Mutating a helical minibinder against a protein phosphatase

The starting design is a 63-residue minibinder, two helices joined by a loop, that lies against a serine/threonine protein phosphatase from Actinomycetes. All structures and changes in binding described here are computed by a model, not measured.

Target sequence: MSAPPPEGLPDPEDVFDHLRREDGEHVGYIEMSADGRFIPYDRLWVRRSEAMELDEAEAVLDAIGLRLLAEDWLLEEDDLQTGEASWTRVRIREIHRDRVIVARAMEDLSATNIAKSVDLIGAIELPLPTTRLRSAS

Starting binder sequence: RDALEEALYRLQRSFRRFVKRFRASGGFTKESKKLFKERYKAYKEQFRELRRELREARREERQ

Backbone model:
């Protein structure tokens, strides 16, 4: 039986932010591995490659860029009545170091205008890293 | 403008040489990781500053 561990973030002492050269946007993180190589992580803290040279790790993250914000994602929701996973199409609204905020594509805007206690209807905050998001493509 | 472009080239070259020496030292220690992070951060800040100055110099030439 193989059970990938639900792991937290790399040691902060081993990680630095990668800012894209063209515009200074924060497009990911790079971990310095013990063997002198570098491991690229995207803004969702997903490892994007094996350990590699620094310029290669930077290129990987530059190519991904901020496309995460332009993509559709599938959010896992519990269906307690059937016991099966339910996957809802969402878009990423905000990415922070330790969390991501997603929203359903079919959100009712008129309800948002009337909301009393919630700024965004259908917005869901997830801690990072998360296993509840996967690419819709 | 020529001076700014040369400064940017020299900054990038200097950083690449640092990375080469750092890699050749045989591995990361806690101390060497700290040094690398500080140097990388400084490089990125300097790079952004020079890029900003170059953009301003180019804009002023068009006025």

On the binder's first helix, F15 and V19 rest against target L54, while R23 reaches target G36 and E53. Binder F28, in the loop, covers the target around A34. The second helix sets F36 and Y40 against target F16, pairs lysines with target E13, D14 and E58, and continues past the target loop containing R21. Each trial mutates the best design so far, called the parent.

Problem 1. Binder F22 has no steady contact with the target, and binder R48 only grazes target L19. What happens with F22→Y and R48→H together?

Solution. The pair is predicted to boost binding greatly, and both mutations are carried forward. Y22 lies against target F38, H48 settles against target L19, R21 and G24, and binder Y40 gains packing with target E58. Both new rings plausibly improve the fit, but their contributions cannot be separated.

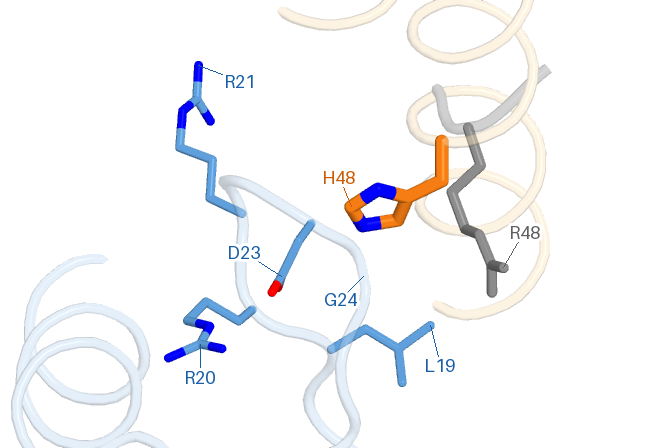
R48→H is shown with the old side chain in gray, the new one in orange, and target L19, R20, R21, D23 and G24 in blue. Throughout, dashed lines are the polar contacts of just the one model drawn; the text follows the consensus of the predictions, so the two can differ.

Problem 2. In the parent, R23 on the first helix hydrogen-bonds to the backbone of target D35 and G36, leans on G36 and forms a salt bridge with target E53. How does R23→N fare?

Solution. It scores far below the parent and is dropped. The variant has no reliable predicted placement on the target. Asparagine is short and neutral, so it probably cannot replace either arginine's reach to the backbone or its charge pairing.

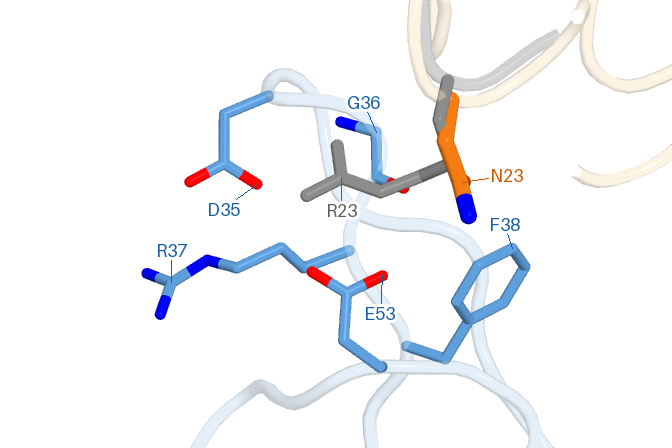
R23→N is laid onto the parent's pose beside target D35, G36, R37, F38 and E53.

Problem 3. Binder F28 covers target A34, D35 and G36. Binder Y40 touches target F16, L54 and E58 and hydrogen-bonds to H18 and E58. What follows from F28→A with Y40→F?

Solution. The combination is predicted to diminish binding sharply, so the parent stays. How the variant would sit is uncertain. Alanine removes the loop's ring, and phenylalanine removes the hydroxyl that makes tyrosine's hydrogen bonds. Either loss, or both, could be responsible.

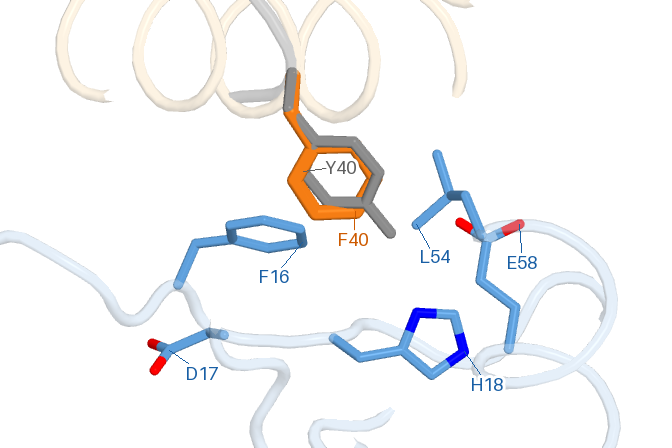
Y40→F is overlaid on the parent's pose with target F16, D17, H18, L54 and E58.

Problem 4. F15, on the binder's first helix, rests against target L54. What does adding a hydroxyl through F15→Y do?

Solution. This variant scores below the parent and is set aside. Y15 only brushes L54. Binder R51 gains a hydrogen bond to the backbone of target R21, while binder K44 loses its bond to target L19. A plain hydrocarbon ring seems the better partner for the nonpolar leucine.

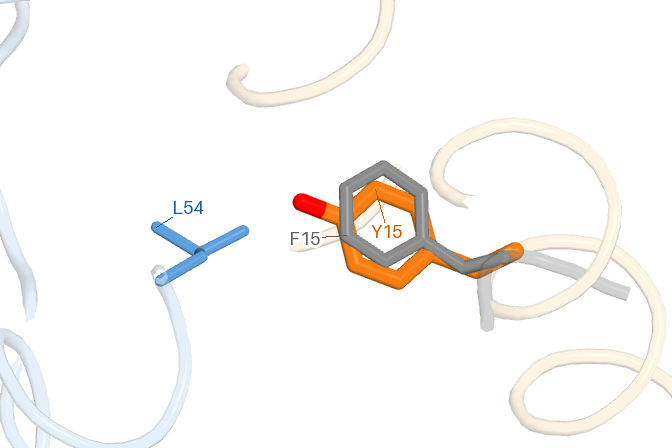
F15→Y appears next to target L54.

Problem 5. On the second helix, binder K30 forms a salt bridge with target E13, and binder F36 nestles among target F16, M32 and F38. What comes of K30→Q plus F36→W?

Solution. The design scores far below the parent and is not kept. It yields no trustworthy pose. Tryptophan may be too bulky for that hydrophobic patch, and glutamine gives up a charge pair, but neither mutation is tested alone.

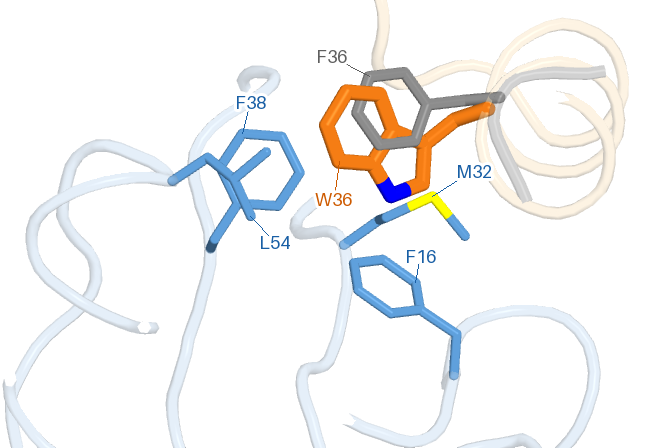
F36→W is placed on the parent's pose among target F16, M32, F38 and L54.

Problem 6. Binder R23 bonds to the backbone of target D35 and G36 and pairs with target E53. What is the effect of R23→K, which keeps the positive charge?

Solution. It is predicted to diminish binding, and arginine stays. K23 retains the salt bridge but loses the backbone bonds and the packing against G36. Binder K33 also loses its hydrogen bond to target M32, and binder K37 its packing against target V15. Charge alone appears insufficient at position 23.

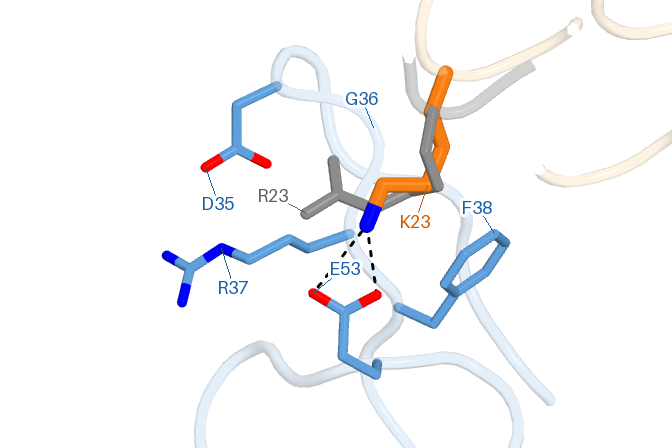
R23→K is drawn with target D35, G36, R37, F38 and E53.

Problem 7. Binder R23 engages target D35, G36 and E53. Binder K33 pairs with target D14, touches target M32 and hydrogen-bonds to its backbone. How do R23→A and K33→R perform together?

Solution. They score far below the parent and are discarded. No dependable binding arrangement emerges. Stripping position 23 of its polar contacts is a likely cause, given the earlier trials there, although the bulkier arginine at 33 may contribute.

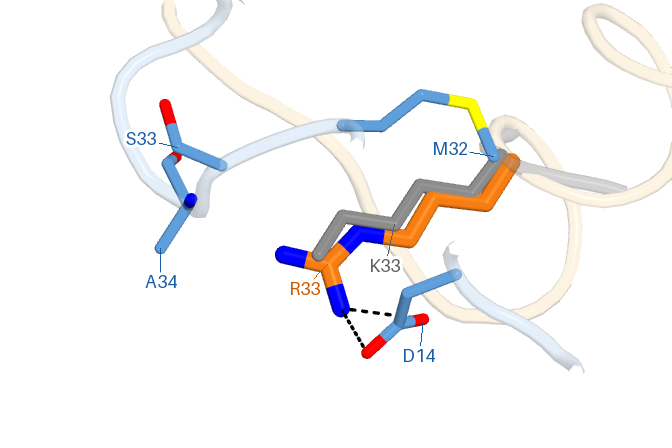
K33→R is shown near target D14, M32, S33 and A34.

Problem 8. Binder L35 sits on the second helix with no steady target contact. What does L35→A do?

Solution. The mutation is predicted to boost binding and joins the parent. A35 makes no steady contact either, so the contacts do not explain the gain. Alanine favors helices and might help position the neighboring binder F36, but that is conjecture.

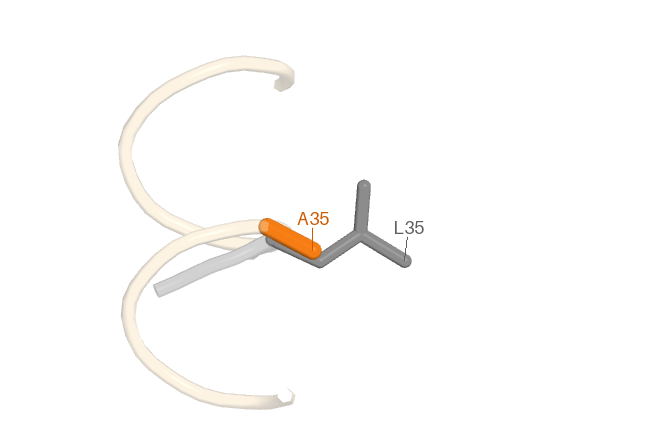
L35→A is shown with no target residue close enough to draw.

Problem 9. The binder's own E53, far along the second helix, has no lasting contact with the target. What happens when E53→R reverses its charge?

Solution. The variant scores about level with the parent, which is retained. The arginine also finds no steady partner, suggesting that charge at this position matters little to the interface.

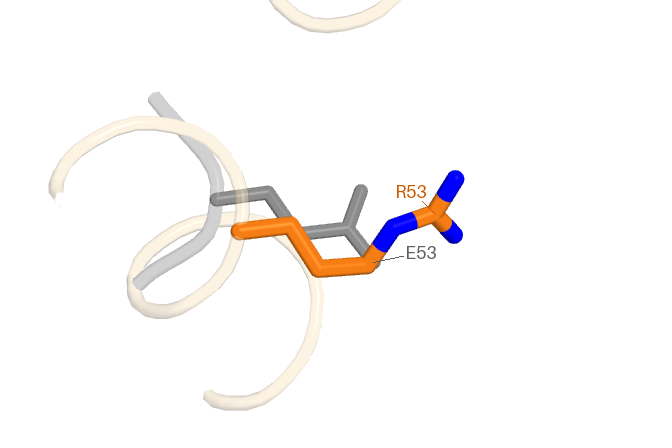
Binder E53→R appears with no target residue within drawing range.

Problem 10. Binder F47, on the second helix, lies against target R21. How does F47→Y compare?

Solution. It scores below the parent and is not adopted. Y47 keeps the packing and adds a hydrogen bond to the backbone of R21. However, binder Q12 loses its hydrogen bond to R21, and binder K37 its packing against target V15. These losses may outweigh both the new bond and the relief of a close like-charge approach between binder R51 and target R21.

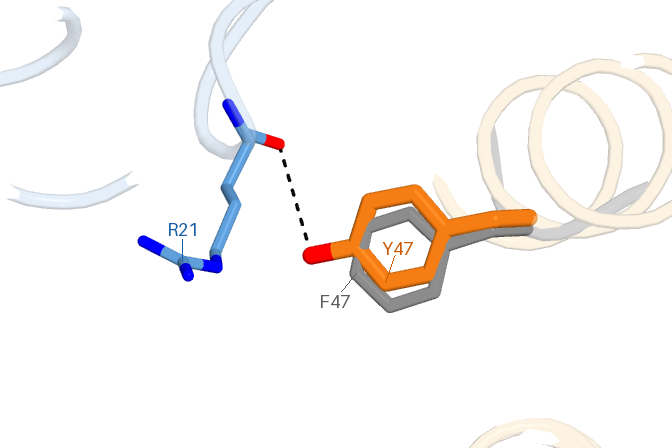
F47→Y is drawn beside target R21.

Problem 11. In this parent, binder V19 makes only glancing contact with target L54, and binder F28 rests on target D35 and G36. What results from V19→F with F28→Q?

Solution. Together they are predicted to diminish binding, and neither is kept. The binder adopts a different pose, with F19 against target D14, F16 and M32 and Q28 just skimming target D17 and L19. Adding a ring to the helix while removing one from the loop may encourage this shift, though the blame cannot be divided.

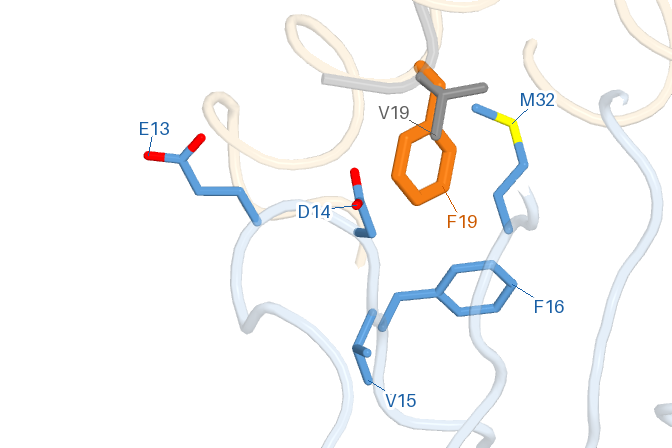
V19→F is shown with the old binder laid onto the new pose, near target E13, D14, V15, F16 and M32.

Problem 12. With A35 now in the parent, binder R23 touches target G36, bonds to its backbone and pairs with target E53. What does R23→K do in this setting?

Solution. Predicted binding is essentially unchanged, and the parent keeps arginine. This time lysine makes the G36 backbone bond as well as the salt bridge. The contrast with trial 6 suggests that lysine can serve when it reaches the backbone, and that a mutation's effect depends on the surrounding design.

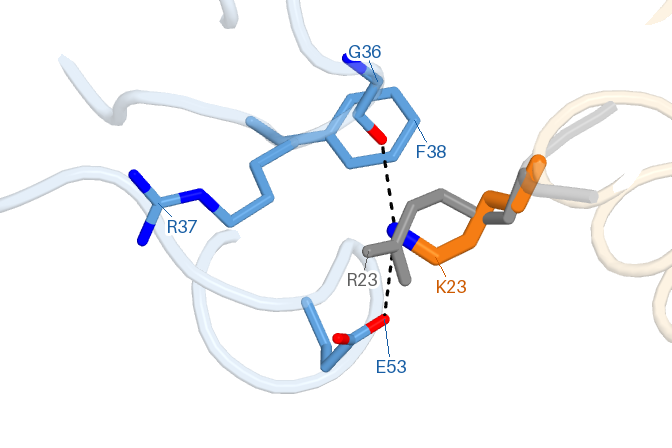
R23→K appears alongside target G36, R37, F38 and E53.

Problem 13. Binder K44, midway along the second helix, touches target L19, hydrogen-bonds to its backbone and forms a salt bridge with target E58. How does K44→L fare?

Solution. Leucine is predicted to diminish binding greatly and is rejected. It still touches L19, but its side chain can make neither polar interaction. Binder Y22 and Y40 lose packing against target F38 and L54 respectively, binder Q12 loses its bond to target R21, and binder R23 approaches the like-charged target R37. A new bond from binder R51 to the backbone of target E22 apparently cannot compensate. A polar anchor at 44 may help seat the whole binder.

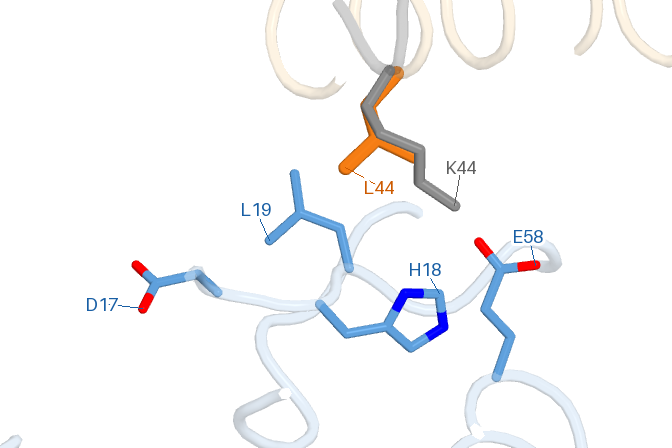
K44→L is shown with target D17, H18, L19 and E58.

Problem 14. Binder F28 lies over the target's turn at D35 and G36. What does the larger ring of F28→W bring?

Solution. The result scores far below the parent, so phenylalanine remains. W28 touches G36 but no longer D35. The larger ring probably fits this tight turn poorly.

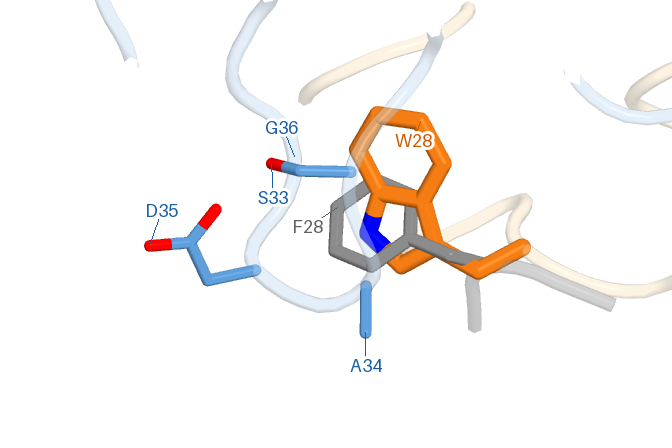
F28→W is drawn near target S33, A34, D35 and G36.

Problem 15. Binder K44 contacts target L19, bonds to its backbone and pairs with target E58. What happens with K44→Q?

Solution. Glutamine scores above the parent and is carried forward. Q44 gives up the salt bridge but still touches L19 and hydrogen-bonds to the backbone of both target D17 and L19. Binder H48 gains packing against L19, while binder Q12 loses its bond to target R21. An amide can both donate and accept hydrogen bonds, which suits an exposed strand backbone. Taken with the leucine result, this suggests that backbone bonding matters more here than charge.

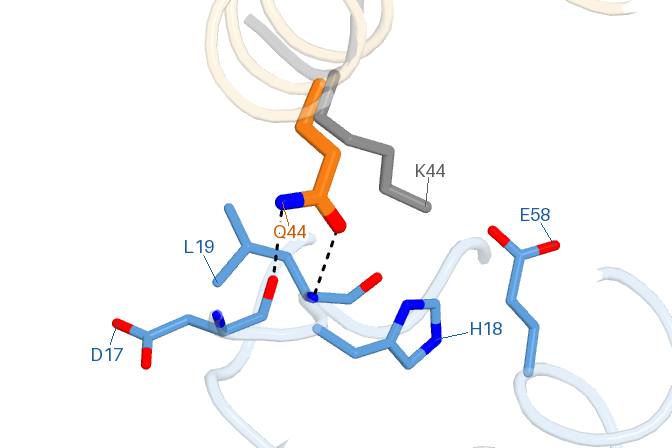
K44→Q is shown with target D17, H18, L19 and E58.

Problem 16. Binder Y43, on the second helix, lightly brushes target R21. What does removing its hydroxyl through Y43→F do?

Solution. The variant and the parent score about the same, and tyrosine stays. F43 sits more fully against R21 without a clear predicted benefit, so the hydroxyl seems dispensable.

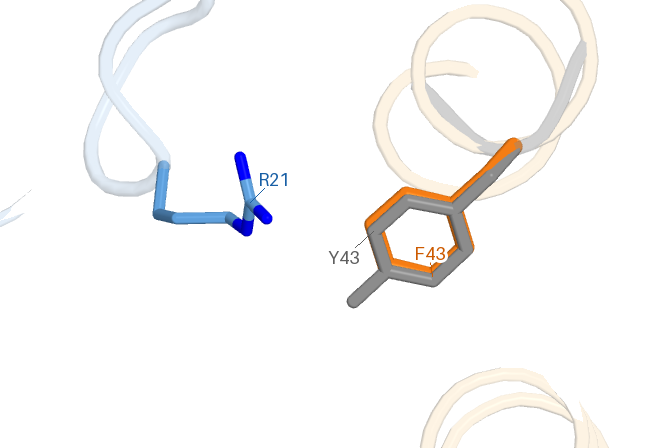
Y43→F appears beside target R21.

The best design overall comes from trial 15 and carries F22→Y, L35→A, K44→Q and R48→H. It scores far above the starting design, and its interface is predicted with confidence.

Final binder sequence: RDALEEALYRLQRSFRRFVKRYRASGGFTKESKKAFKERYKAYQEQFHELRRELREARREERQ

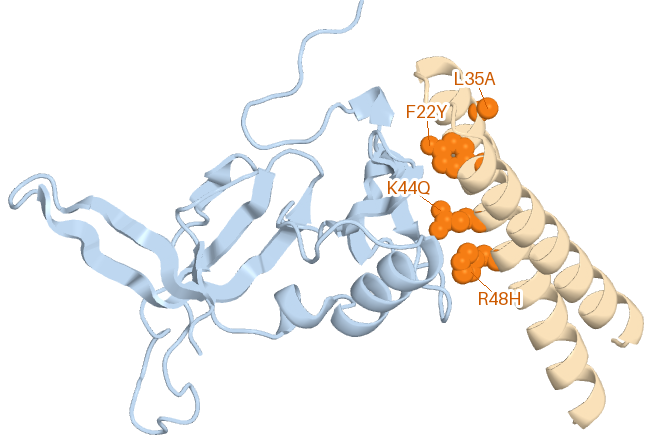
The final complex has the target in pale blue and the binder in pale orange, with side chains that differ from the start as orange spheres.

The predictions favor a binder that combines well-fitted rings with hydrogen bonds to the target's backbone. At the center, binder F36 and Y40 cover the patch around target F16, with Y40 also bonding to target H18 and E58. Phenylalanine is preferred at binder position 15 against target L54, at 28 over the target's G36 turn, and at 47 against target R21. Binder Y22 and H48, favored as a pair, extend the packing to target F38 and the stretch from L19 to G24.

Among the binder's polar positions, 23 does best with a long, positive side chain that reaches both target E53 and the G36 backbone, and 44 with an amide that bonds to the backbone of target D17 and L19. Binder K30, K33 and K37 line the target's P12 to V15 segment, though none is tested alone. Away from the interface, alanine is favored over leucine at 35. The predictions argue against a short side chain at 23, a nonpolar one at 44, tryptophan at 28, and added hydroxyls at 15 or 47.